# Reshaping a minibinder's interface with immunity protein 51

The target is immunity protein 51 of a polymorphic toxin system from Gammaproteobacteria, possibly a single domain of it.

Target sequence: MLRALHDVNNMNLFFIRPGYESDHDLIEFSGDHRSDDFTSVFPILENALKPSRITLEDFVTDDYVWEFEFESGIFELNDDWGGLFIITKTNHENVINQISKALVSSGYFKEIKVDTSQYT

Starting design, a 93-residue helical minibinder: PTPEEIGEEFVRRIRKALGDKDERLQKALERLARKVRQYRSEEDDDEVEEALYEVADAVKEYLKENKHKISFKKKREVRMAFKDFIDKMFLGQ

Backbone model:
Amino acid sequence: MLRALHDVNNMNLFFIRPGYESDHDLIEFSGDHRSDDFTSVFPILENALKPSRITLEDFVTDDYVWEFEFESGIFELNDDWGGLFIITKTNHENVINQISKALVSSGYFKEIKVDTSQYT
Amino acid sequence: PTPEEIGEEFVRRIRKALGDKDERLQKALERLARKVRQYRSEEDDDEVEEALYEVADAVKEYLKENKHKISFKKKREVRMAFKDFIDKMFLGQ
């Protein structure tokens, strides 16, 4: 009994876009981030970035917001019913680049390009 | 502030952040406002809490349906509105 080999089409996807009503880019993940087969982002970020502090806040709307503090800055991993996102707080461009690199280097995520004109 | 005032502020904050066009959300907000207006003692807490969770459910559905139309500033305002309501209504803040 052979399992089908995974190819690039089975990887989880993310893209970088302008935040709506924001001066900064964010990372948005495609697909159903709450499905059983969606690769967990949290341990990839923890292992790659070696954060000095992580805090969690959860809400009655089932929103989950992790704030990561690490050497290069501060960001949130935002999980709500609308999607999964990474929102930077400081050192925005550098933090986005490091997170994107960590996601791609994990082998479980692939960056795609999208038309960003709709987000401005 | 009175329970009624706490409820009116909550409804205003949700409507400011998410608008007033979604029928399910507006019905849930109106039910909550009614339950808070009827509030007299801690024995009424369960009815208000039930109405609050109905609003939370309507917000969850709204986010699913409008995920690319809602800024993170607005999402944070909604989260804080729920937190402030709970703090003021149930925790004596």
């Amino acid at each position: 009994m052979l399992r089908a080999l995974h190819d690039v089409n089975n990887m989880n996807l993310f893209f970088i876009r302008p935040g709506y009503e924001s001066d900064h880019d964010l990372i948005e993940f495609s697909g159903d981030h709450r499905s059983d087969d969606f690769t967990s982002v949290f341990p990839i970020l923890e292992n790659a970035l070696k954060p000095s502090r992580i805090t969690l806040e959860d809400f009655v709307t089932d929103d989950y917001v992790w704030e990561f503090e690490f050497e290069s800055g501060i960001f949130e991993l935002n999980d709500d019913w609308g999607g999964l996102f990474i929102i930077t707080k400081t050192n925005h461009e550098n933090v986005i680049n490091q997170i994107s690199k960590a996601l791609v280097s994990s082998g479980y995520f692939k960056e795609i390009k999208v038309d960003t004109s709709q987000y401005t | 502030p009175t329970p009624e005032e706490i409820g009116e502020e909550f409804v205003r904050r949700i409507r400011k952040a998410l608008g007033d066009k979604d029928e399910r959300l507006q019905k849930a907000l109106e039910r909550l406002a009614r339950k808070v207006r009827q509030y007299r003692s801690e024995e009424d807490d369960d009815e208000v809490e039930e109405a609050l969770y109905e609003v939370a459910d309507a917000v969850k559905e709204y986010l699913k349906e409008n995920k690319h139309k809602i800024s993170f500033k607005k999402k944070r305002e909604v989260r804080m509105a729920f937190k402030d309501f709970i703090d003021k209504m149930f925790l004596g803040q």

The binder meets the target mainly through helices 3 and 4 and the loop between them. Helix 3 lies against the target's loop residues Val60, Thr61 and Trp81, with binder Lys60 forming a salt bridge to target Asp62. Helix 4 crosses the target's strands, where binder Phe72 rests on Leu26, Asn78, Phe85 and Ile87. Farther along, binder Lys75, Arg76, Arg79 and Lys83 pair with acidic target side chains.

Every structure here is computed, and every gain, loss or tie is an estimate rather than a measurement. Each trial makes substitutions in the working design, the best so far, and is compared with it. Substitutions always refer to binder residues.

## Trial 1: Positions 60 and 64

Lys60→Tyr and Lys64→Asp bring a large predicted loss. Both lysines lie against target Trp81, and Lys60 also touches target Thr61 and pairs with Asp62. The variant has no reliable bound model. Removing positive charge and adding a carboxylate probably suits this acidic surface poorly.

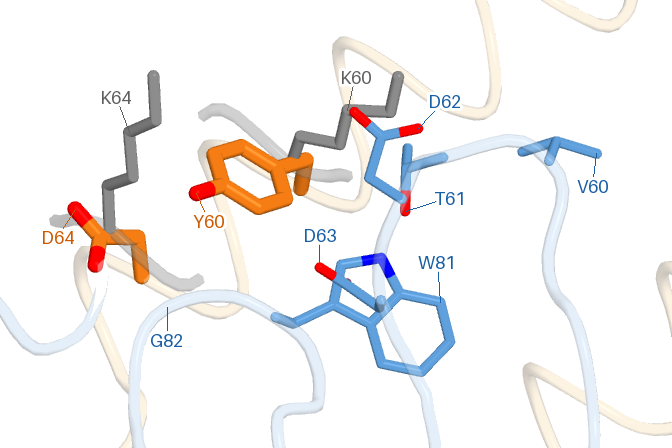
Lys60→Tyr and Lys64→Asp near target Asp62 and Trp81, with old side chains gray, new ones orange and target residues blue. Each close-up shows one of several predicted models, with close polar atoms joined by dashes; some don't hold up in repeat predictions, and the text doesn't count them.

## Trial 2: Positions 72, 75, 79 and 83

With Phe72→Tyr, Lys75→Tyr, Arg79→Met and Lys83→Arg, the design ranks about level, and the working design stays. Tyr72 gives up target Leu26 and Phe85 but hydrogen-bonds to target Glu76. Salt bridges from binder positions 75 and 79 disappear, while Tyr75 hydrogen-bonds to target Asp63 and Met79 lies against target Phe59 and Thr61. Arg83 retains the pairing with target Glu57. New hydrogen bonds and packing seem to offset the lost charge pairs.

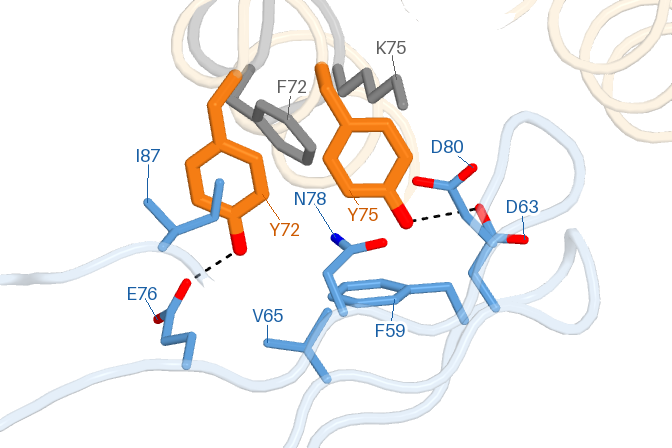
Phe72→Tyr and Lys75→Tyr near target Asp63, Glu76, Asn78 and Asp80.

## Trial 3: Positions 75 and 83

The modelled interface deteriorates sharply with Lys75→Asp and Lys83→Ile. These lysines pair with target Asp80 and Glu57, respectively, and no convincing complex emerges without them. Tyrosine at 75 was tolerated in trial 2, but aspartate would set one negative charge against another.

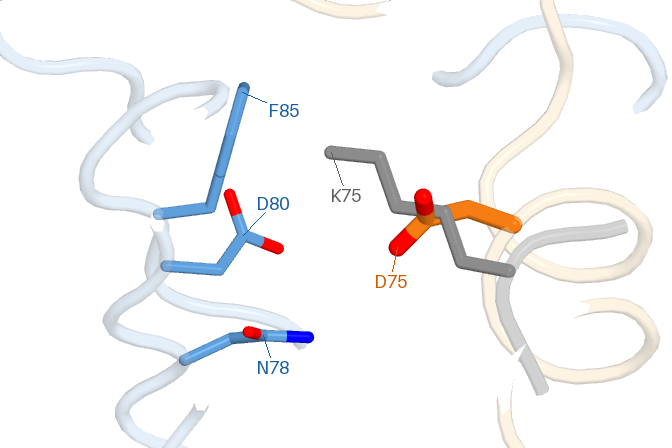
Lys75→Asp near target Asn78, Asp80 and Phe85.

## Trial 4: Positions 31 and 82

Arg31→Asn and Phe82→Leu give a predicted gain and are carried forward. Position 31, in helix 2, has no lasting target contact either way. On helix 4, Phe82 touches target Val60 and Thr61, whereas Leu82 touches only Val60. Binder Leu63 now meets target Asp80, against which Lys75 stops packing. Leucine may fit more comfortably beside the valine, but neither substitution is tested alone.

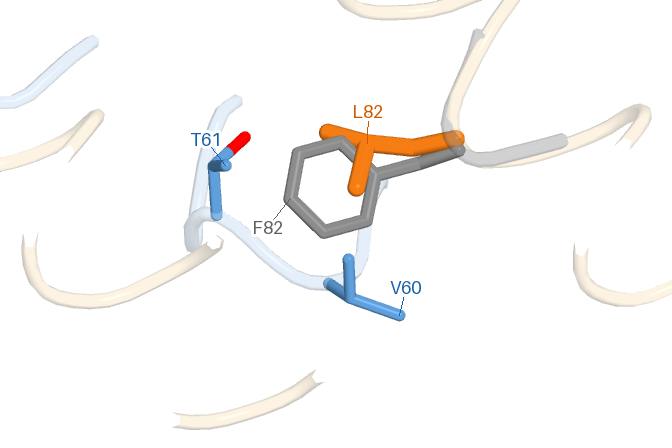
Phe82→Leu near target Val60 and Thr61.

## Trial 5: Positions 45 and 63

The variant carrying Asp45→Glu and Leu63→Val ranks higher and becomes the working design. Position 45 stays clear of the target. Where Leu63 presses on target Asp80, the shorter Val63 only grazes Asp80, Trp81 and Gly82, and binder Lys75 packs against Asp80 again. Trimming the leucine may leave more room for that charge pair.

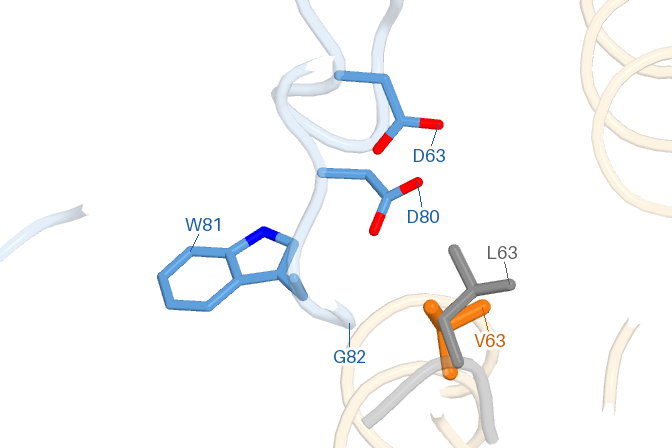
Leu63→Val near target Asp80, Trp81 and Gly82.

## Trial 6: Positions 60, 73, 75 and 82

Together, Lys60→Arg, Lys73→Glu, Lys75→Glu and Leu82→Tyr rank far lower. The binder cannot be placed with confidence, so the cause is uncertain. Lys73 has no regular target partner, but Glu75 would face target Asp80 with a like charge, as Asp75 would in trial 3. The larger side chains at 60 and 82 could also disturb packing around target Trp81 and Val60.

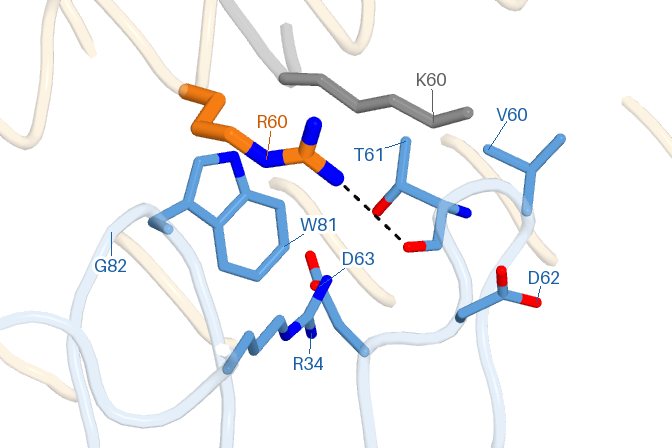
Lys60→Arg near target Thr61, Asp62 and Trp81.

## Trial 7: Positions 79 and 82

A large predicted loss follows Arg79→Glu and Leu82→His. Arg79 bridges target Asp63 and Asp80 and hydrogen-bonds to Asn78. Glu79 keeps the packing on target Phe59 but loses those polar links and puts a negative charge beside Asp63, a likely source of repulsion. His82 still touches target Val60 and adds Thr61, though it is more polar than leucine.

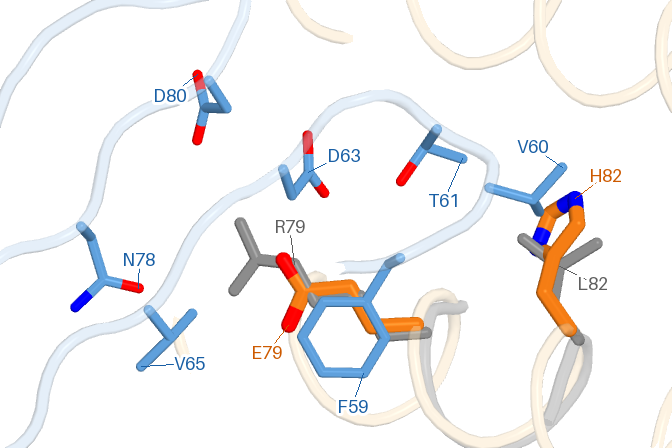
Arg79→Glu and Leu82→His near target Phe59, Val60, Asp63 and Asp80.

## Trial 8: Positions 60 and 86

Lys60→Pro and Ile86→Phe make the modelled interface deteriorate badly. Pro60 still meets target Thr61 and Trp81 but cannot pair with Asp62. Proline also lacks a backbone NH and may distort helix 3. Phe86 loses isoleucine's light touch on target Val60, and binder Lys67 slips off target Gly82.

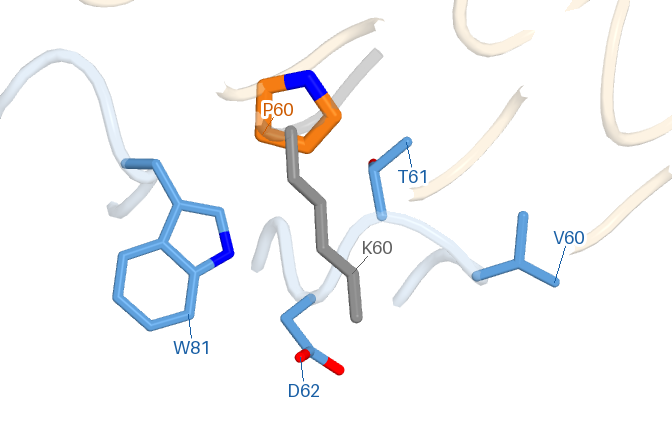
Lys60→Pro near target Thr61, Asp62 and Trp81.

## Trial 9: Positions 76 and 79

With Arg76→Lys and Arg79→Gln, the design ranks much lower. Lys76 preserves the salt bridge to target Glu76. Gln79 still touches target Phe59 and hydrogen-bonds to Asp63, but the bridges to Asp63 and Asp80 and the bond to Asn78 are gone. That network is the likelier cause, since nothing here resembles the neighboring tyrosines that may have compensated in trial 2.

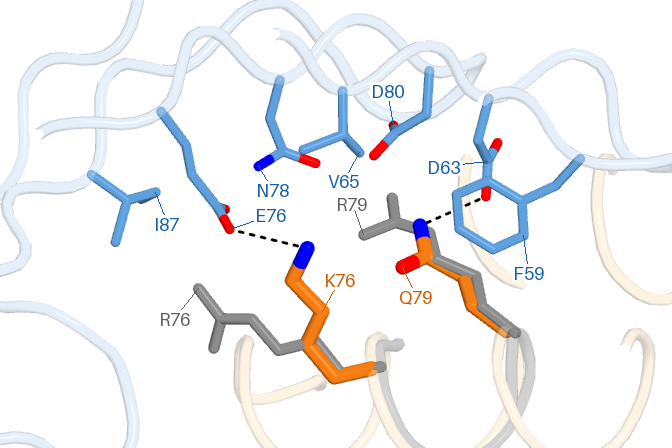
Arg79→Gln and Arg76→Lys near target Asp63, Glu76, Asn78 and Asp80.

## Trial 10: Positions 60 and 83

Lys60→Arg and Lys83→Arg produce a steep predicted loss. Arg60 keeps the salt bridge to target Asp62 and the packing on Thr61 and Trp81, losing only its packing against Asp62. Arg83 turns a faint contact with target Glu57 into a salt bridge. These contacts do not explain so large a drop, but preserving charge evidently does not guarantee the same ranking.

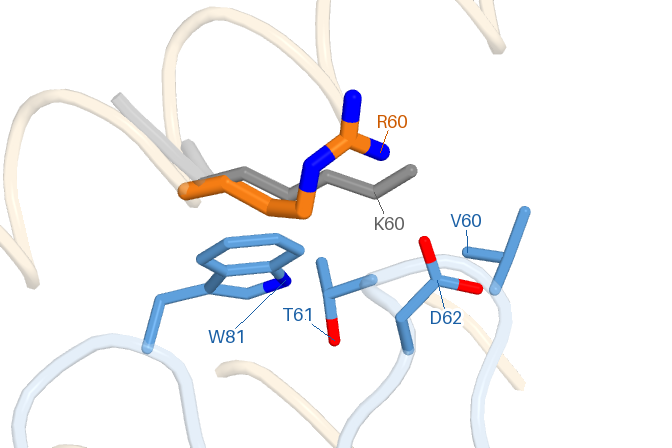
Lys60→Arg near target Val60, Thr61, Asp62 and Trp81.

## Trial 11: Positions 4, 45, 63 and 72

The combination of Glu4→Asp, Glu45→Asp, Val63→Arg and Phe72→Gln ranks far lower. Positions 4 and 45 remain off the interface. Binder Arg63 gains a salt bridge to target Asp63, while binder Arg79 loses its hydrogen bond to target Asn78. Of the target residues beneath Phe72, Gln72 retains only Ile87. A flexible amide probably covers this largely hydrophobic patch less well than a ring.

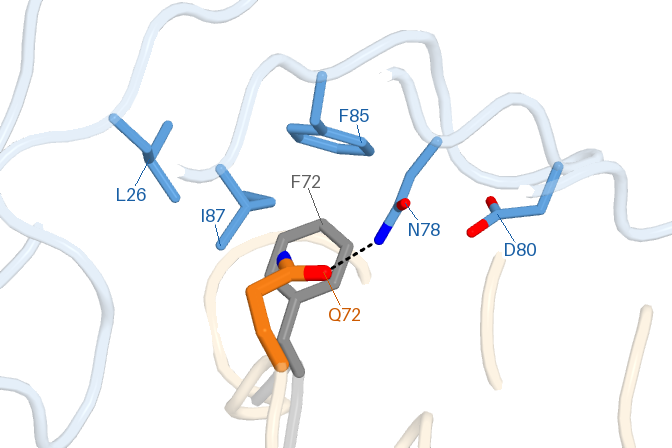
Phe72→Gln near target Leu26, Asn78, Phe85 and Ile87.

## Trial 12: Positions 60 and 79

For Lys60→Leu and Arg79→Gly, the predicted loss is large, and no dependable binding geometry is found. The pair removes salt bridges to target Asp62, Asp63 and Asp80 at once. Glycine also leaves no side chain to cover target Phe59 and may loosen helix 4.

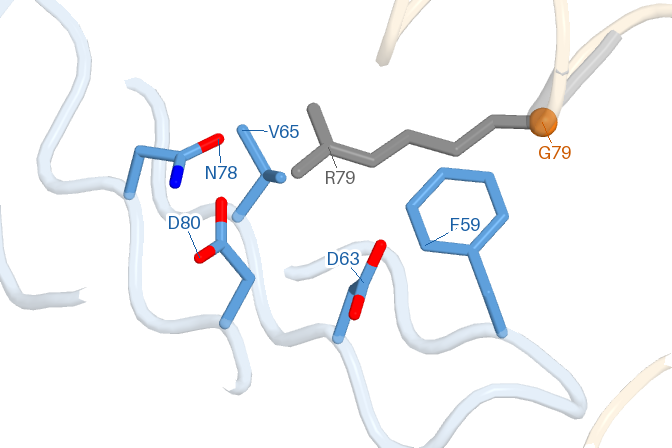
Arg79→Gly, with the variant laid onto the earlier design's pose, near target Phe59, Asp63 and Asp80.

## Trial 13: Positions 60, 69, 71 and 79

The modelled interface deteriorates severely under Lys60→Leu, Lys69→Glu, Ser71→Glu and Arg79→Asn. With placement uncertain, only the old contacts offer clues. Positions 60 and 79 again lose the charges that meet the target's aspartates. In the binder's loop, Lys69 brushes target Tyr20 and Ser71 sits against Tyr20 and Glu21, so added glutamates could be repelled by Glu21.

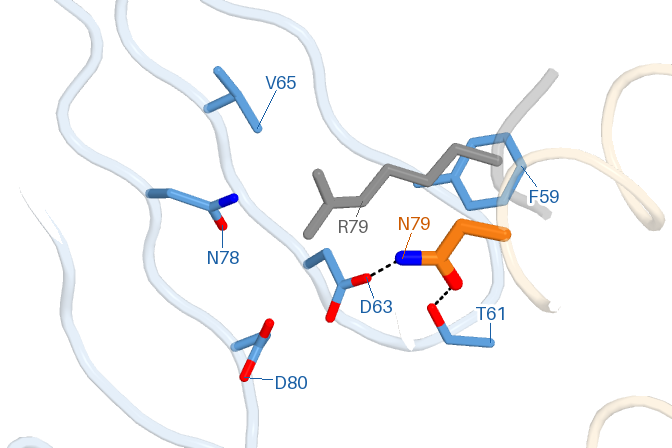
Arg79→Asn near target Phe59, Asp63, Asn78 and Asp80.

## Trial 14: Positions 63, 71, 79 and 86

Val63→Ala, Ser71→Asn, Arg79→Tyr and Ile86→His rank much lower as a group, yielding no trustworthy complex. Val63 and Ile86 touch the target only lightly, and Ser71 lies by target Tyr20 and Glu21. The greatest chemical change is probably at 79, where tyrosine can donate a hydrogen bond but cannot form arginine's salt bridges.

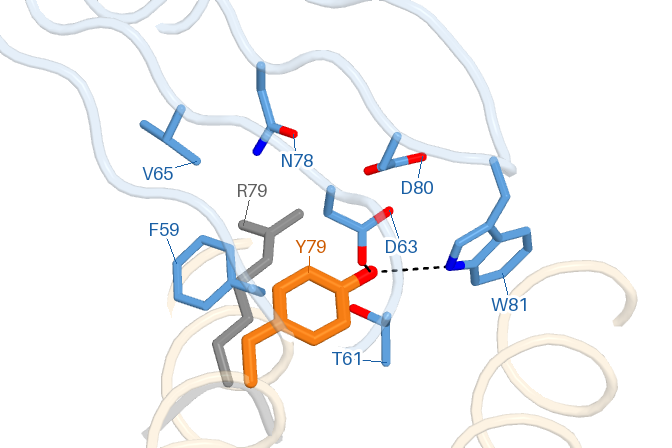
Arg79→Tyr near target Phe59, Asp63, Asp80 and Trp81.

## Trial 15: Positions 56, 63, 72 and 79

A heavy predicted loss accompanies Ala56→His, Val63→Phe, Phe72→Leu and Arg79→Gln. The bound arrangement is unresolved, and several causes are plausible. His56 adds polar bulk beside target Val60, and Phe63 may crowd target Asp80 and Trp81. Leu72 offers less surface to target Leu26, Phe85 and Ile87, while Gln79 again removes the charge facing the aspartates.

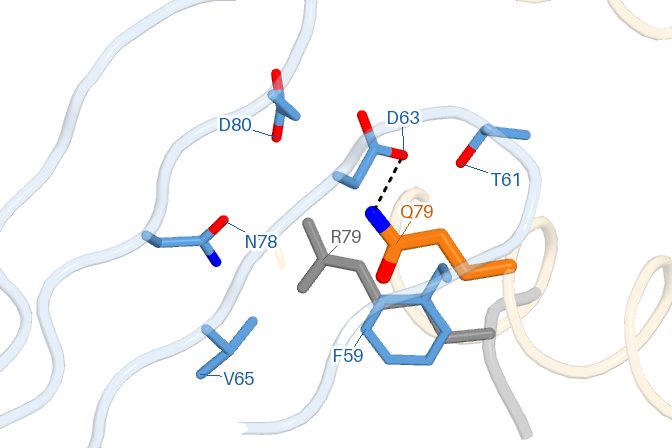
Arg79→Gln near target Phe59, Thr61, Asp63 and Asp80.

## Trial 16: Positions 60 and 79

With Lys60→His and Arg79→Pro, the design ranks far lower and lacks a credible docked model. Histidine is shorter than lysine and mostly uncharged, making it an unlikely salt-bridge partner for target Asp62. Proline cannot pair with target Asp63 or Asp80 and may kink helix 4.

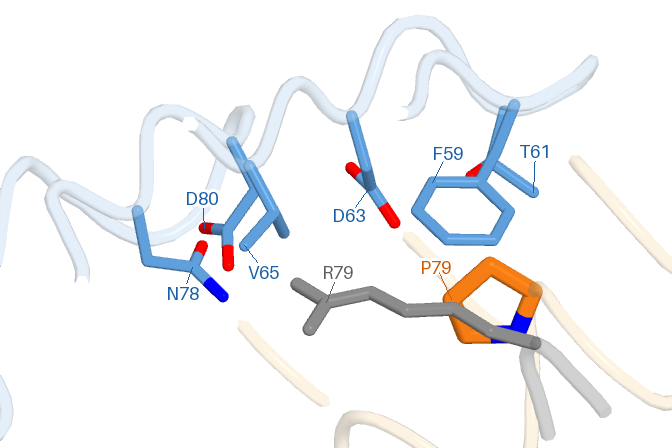
Arg79→Pro near target Phe59, Asp63, Asn78 and Asp80.

## Trial 17: Positions 56, 74, 76 and 89

The modelled interface improves with Ala56→Ile, Lys74→Asn, Arg76→Asp and Met89→Phe, and all four enter the working design. Ala56 touches target Val60, while Ile56 extends to Thr61 as well, which binder Val59 stops contacting. Position 74 still skims target Glu21, and 89 makes no stable target contact. Binder Asp76 trades a salt bridge with target Glu76 for a nearby like charge. Fuller nonpolar packing at 56 may outweigh that cost, though the credit cannot be assigned to one substitution.

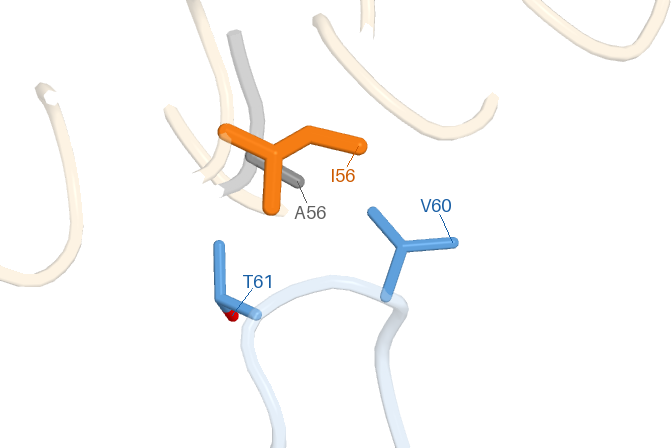
Ala56→Ile near target Val60 and Thr61.

## Trial 18: Positions 68, 72, 75 and 79

His68→Trp, Phe72→Val, Lys75→Met and Arg79→Gln lead to a large predicted loss, with no well-defined complex. Trp68 enlarges a loop residue that rests on target Tyr119, and Val72 is probably too small for the patch Phe72 covers. Met75 and Gln79 remove the salt bridges to target Asp80 and Asp63.

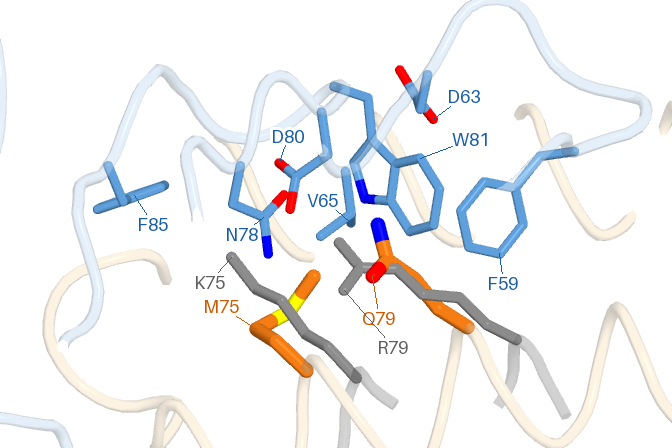
Arg79→Gln and Lys75→Met near target Asp63, Asn78 and Asp80.

## The resulting design

The best design overall comes from trial 17. It ranks far higher than the start, and its interface is predicted with confidence. It carries Arg31→Asn, Asp45→Glu, Ala56→Ile, Leu63→Val, Lys74→Asn, Arg76→Asp, Phe82→Leu and Met89→Phe.

Final sequence: PTPEEIGEEFVRRIRKALGDKDERLQKALENLARKVRQYRSEEDEDEVEEALYEVIDAVKEYVKENKHKISFKNKDEVRMALKDFIDKFFLGQ

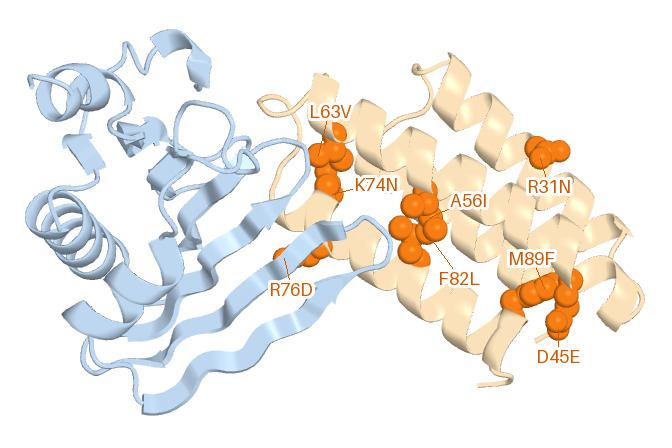
The whole final complex, with the target pale blue, the binder pale orange and side chains that differ from the start as orange spheres.

## What this target wants from a binder

The predictions favor positive charges facing the target's aspartates. Binder Lys60 pairs with target Asp62 while lying against Trp81, and every variant replacing it ranks far lower, even with arginine. Binder Lys75 meets target Asp80, and Arg79 links target Asp63, Asp80 and Asn78. Replacing those two is tolerated only in the combination containing Tyr72, Tyr75 and Met79. The binder's salt bridge from position 76 appears dispensable.

The models also favor an aromatic ring at binder position 72, over target Leu26, Phe85 and Ile87, and aliphatic side chains at 56, 82 and 86 around target Val60. A compact valine suits binder position 63, beside target Asp80 and Trp81.

Because substitutions always come in groups, these preferences are inferences. They argue against acidic residues at binder positions 75 and 79, small or nonaromatic residues at 72, bulky ones at 63, and proline or glycine within the contacting helices.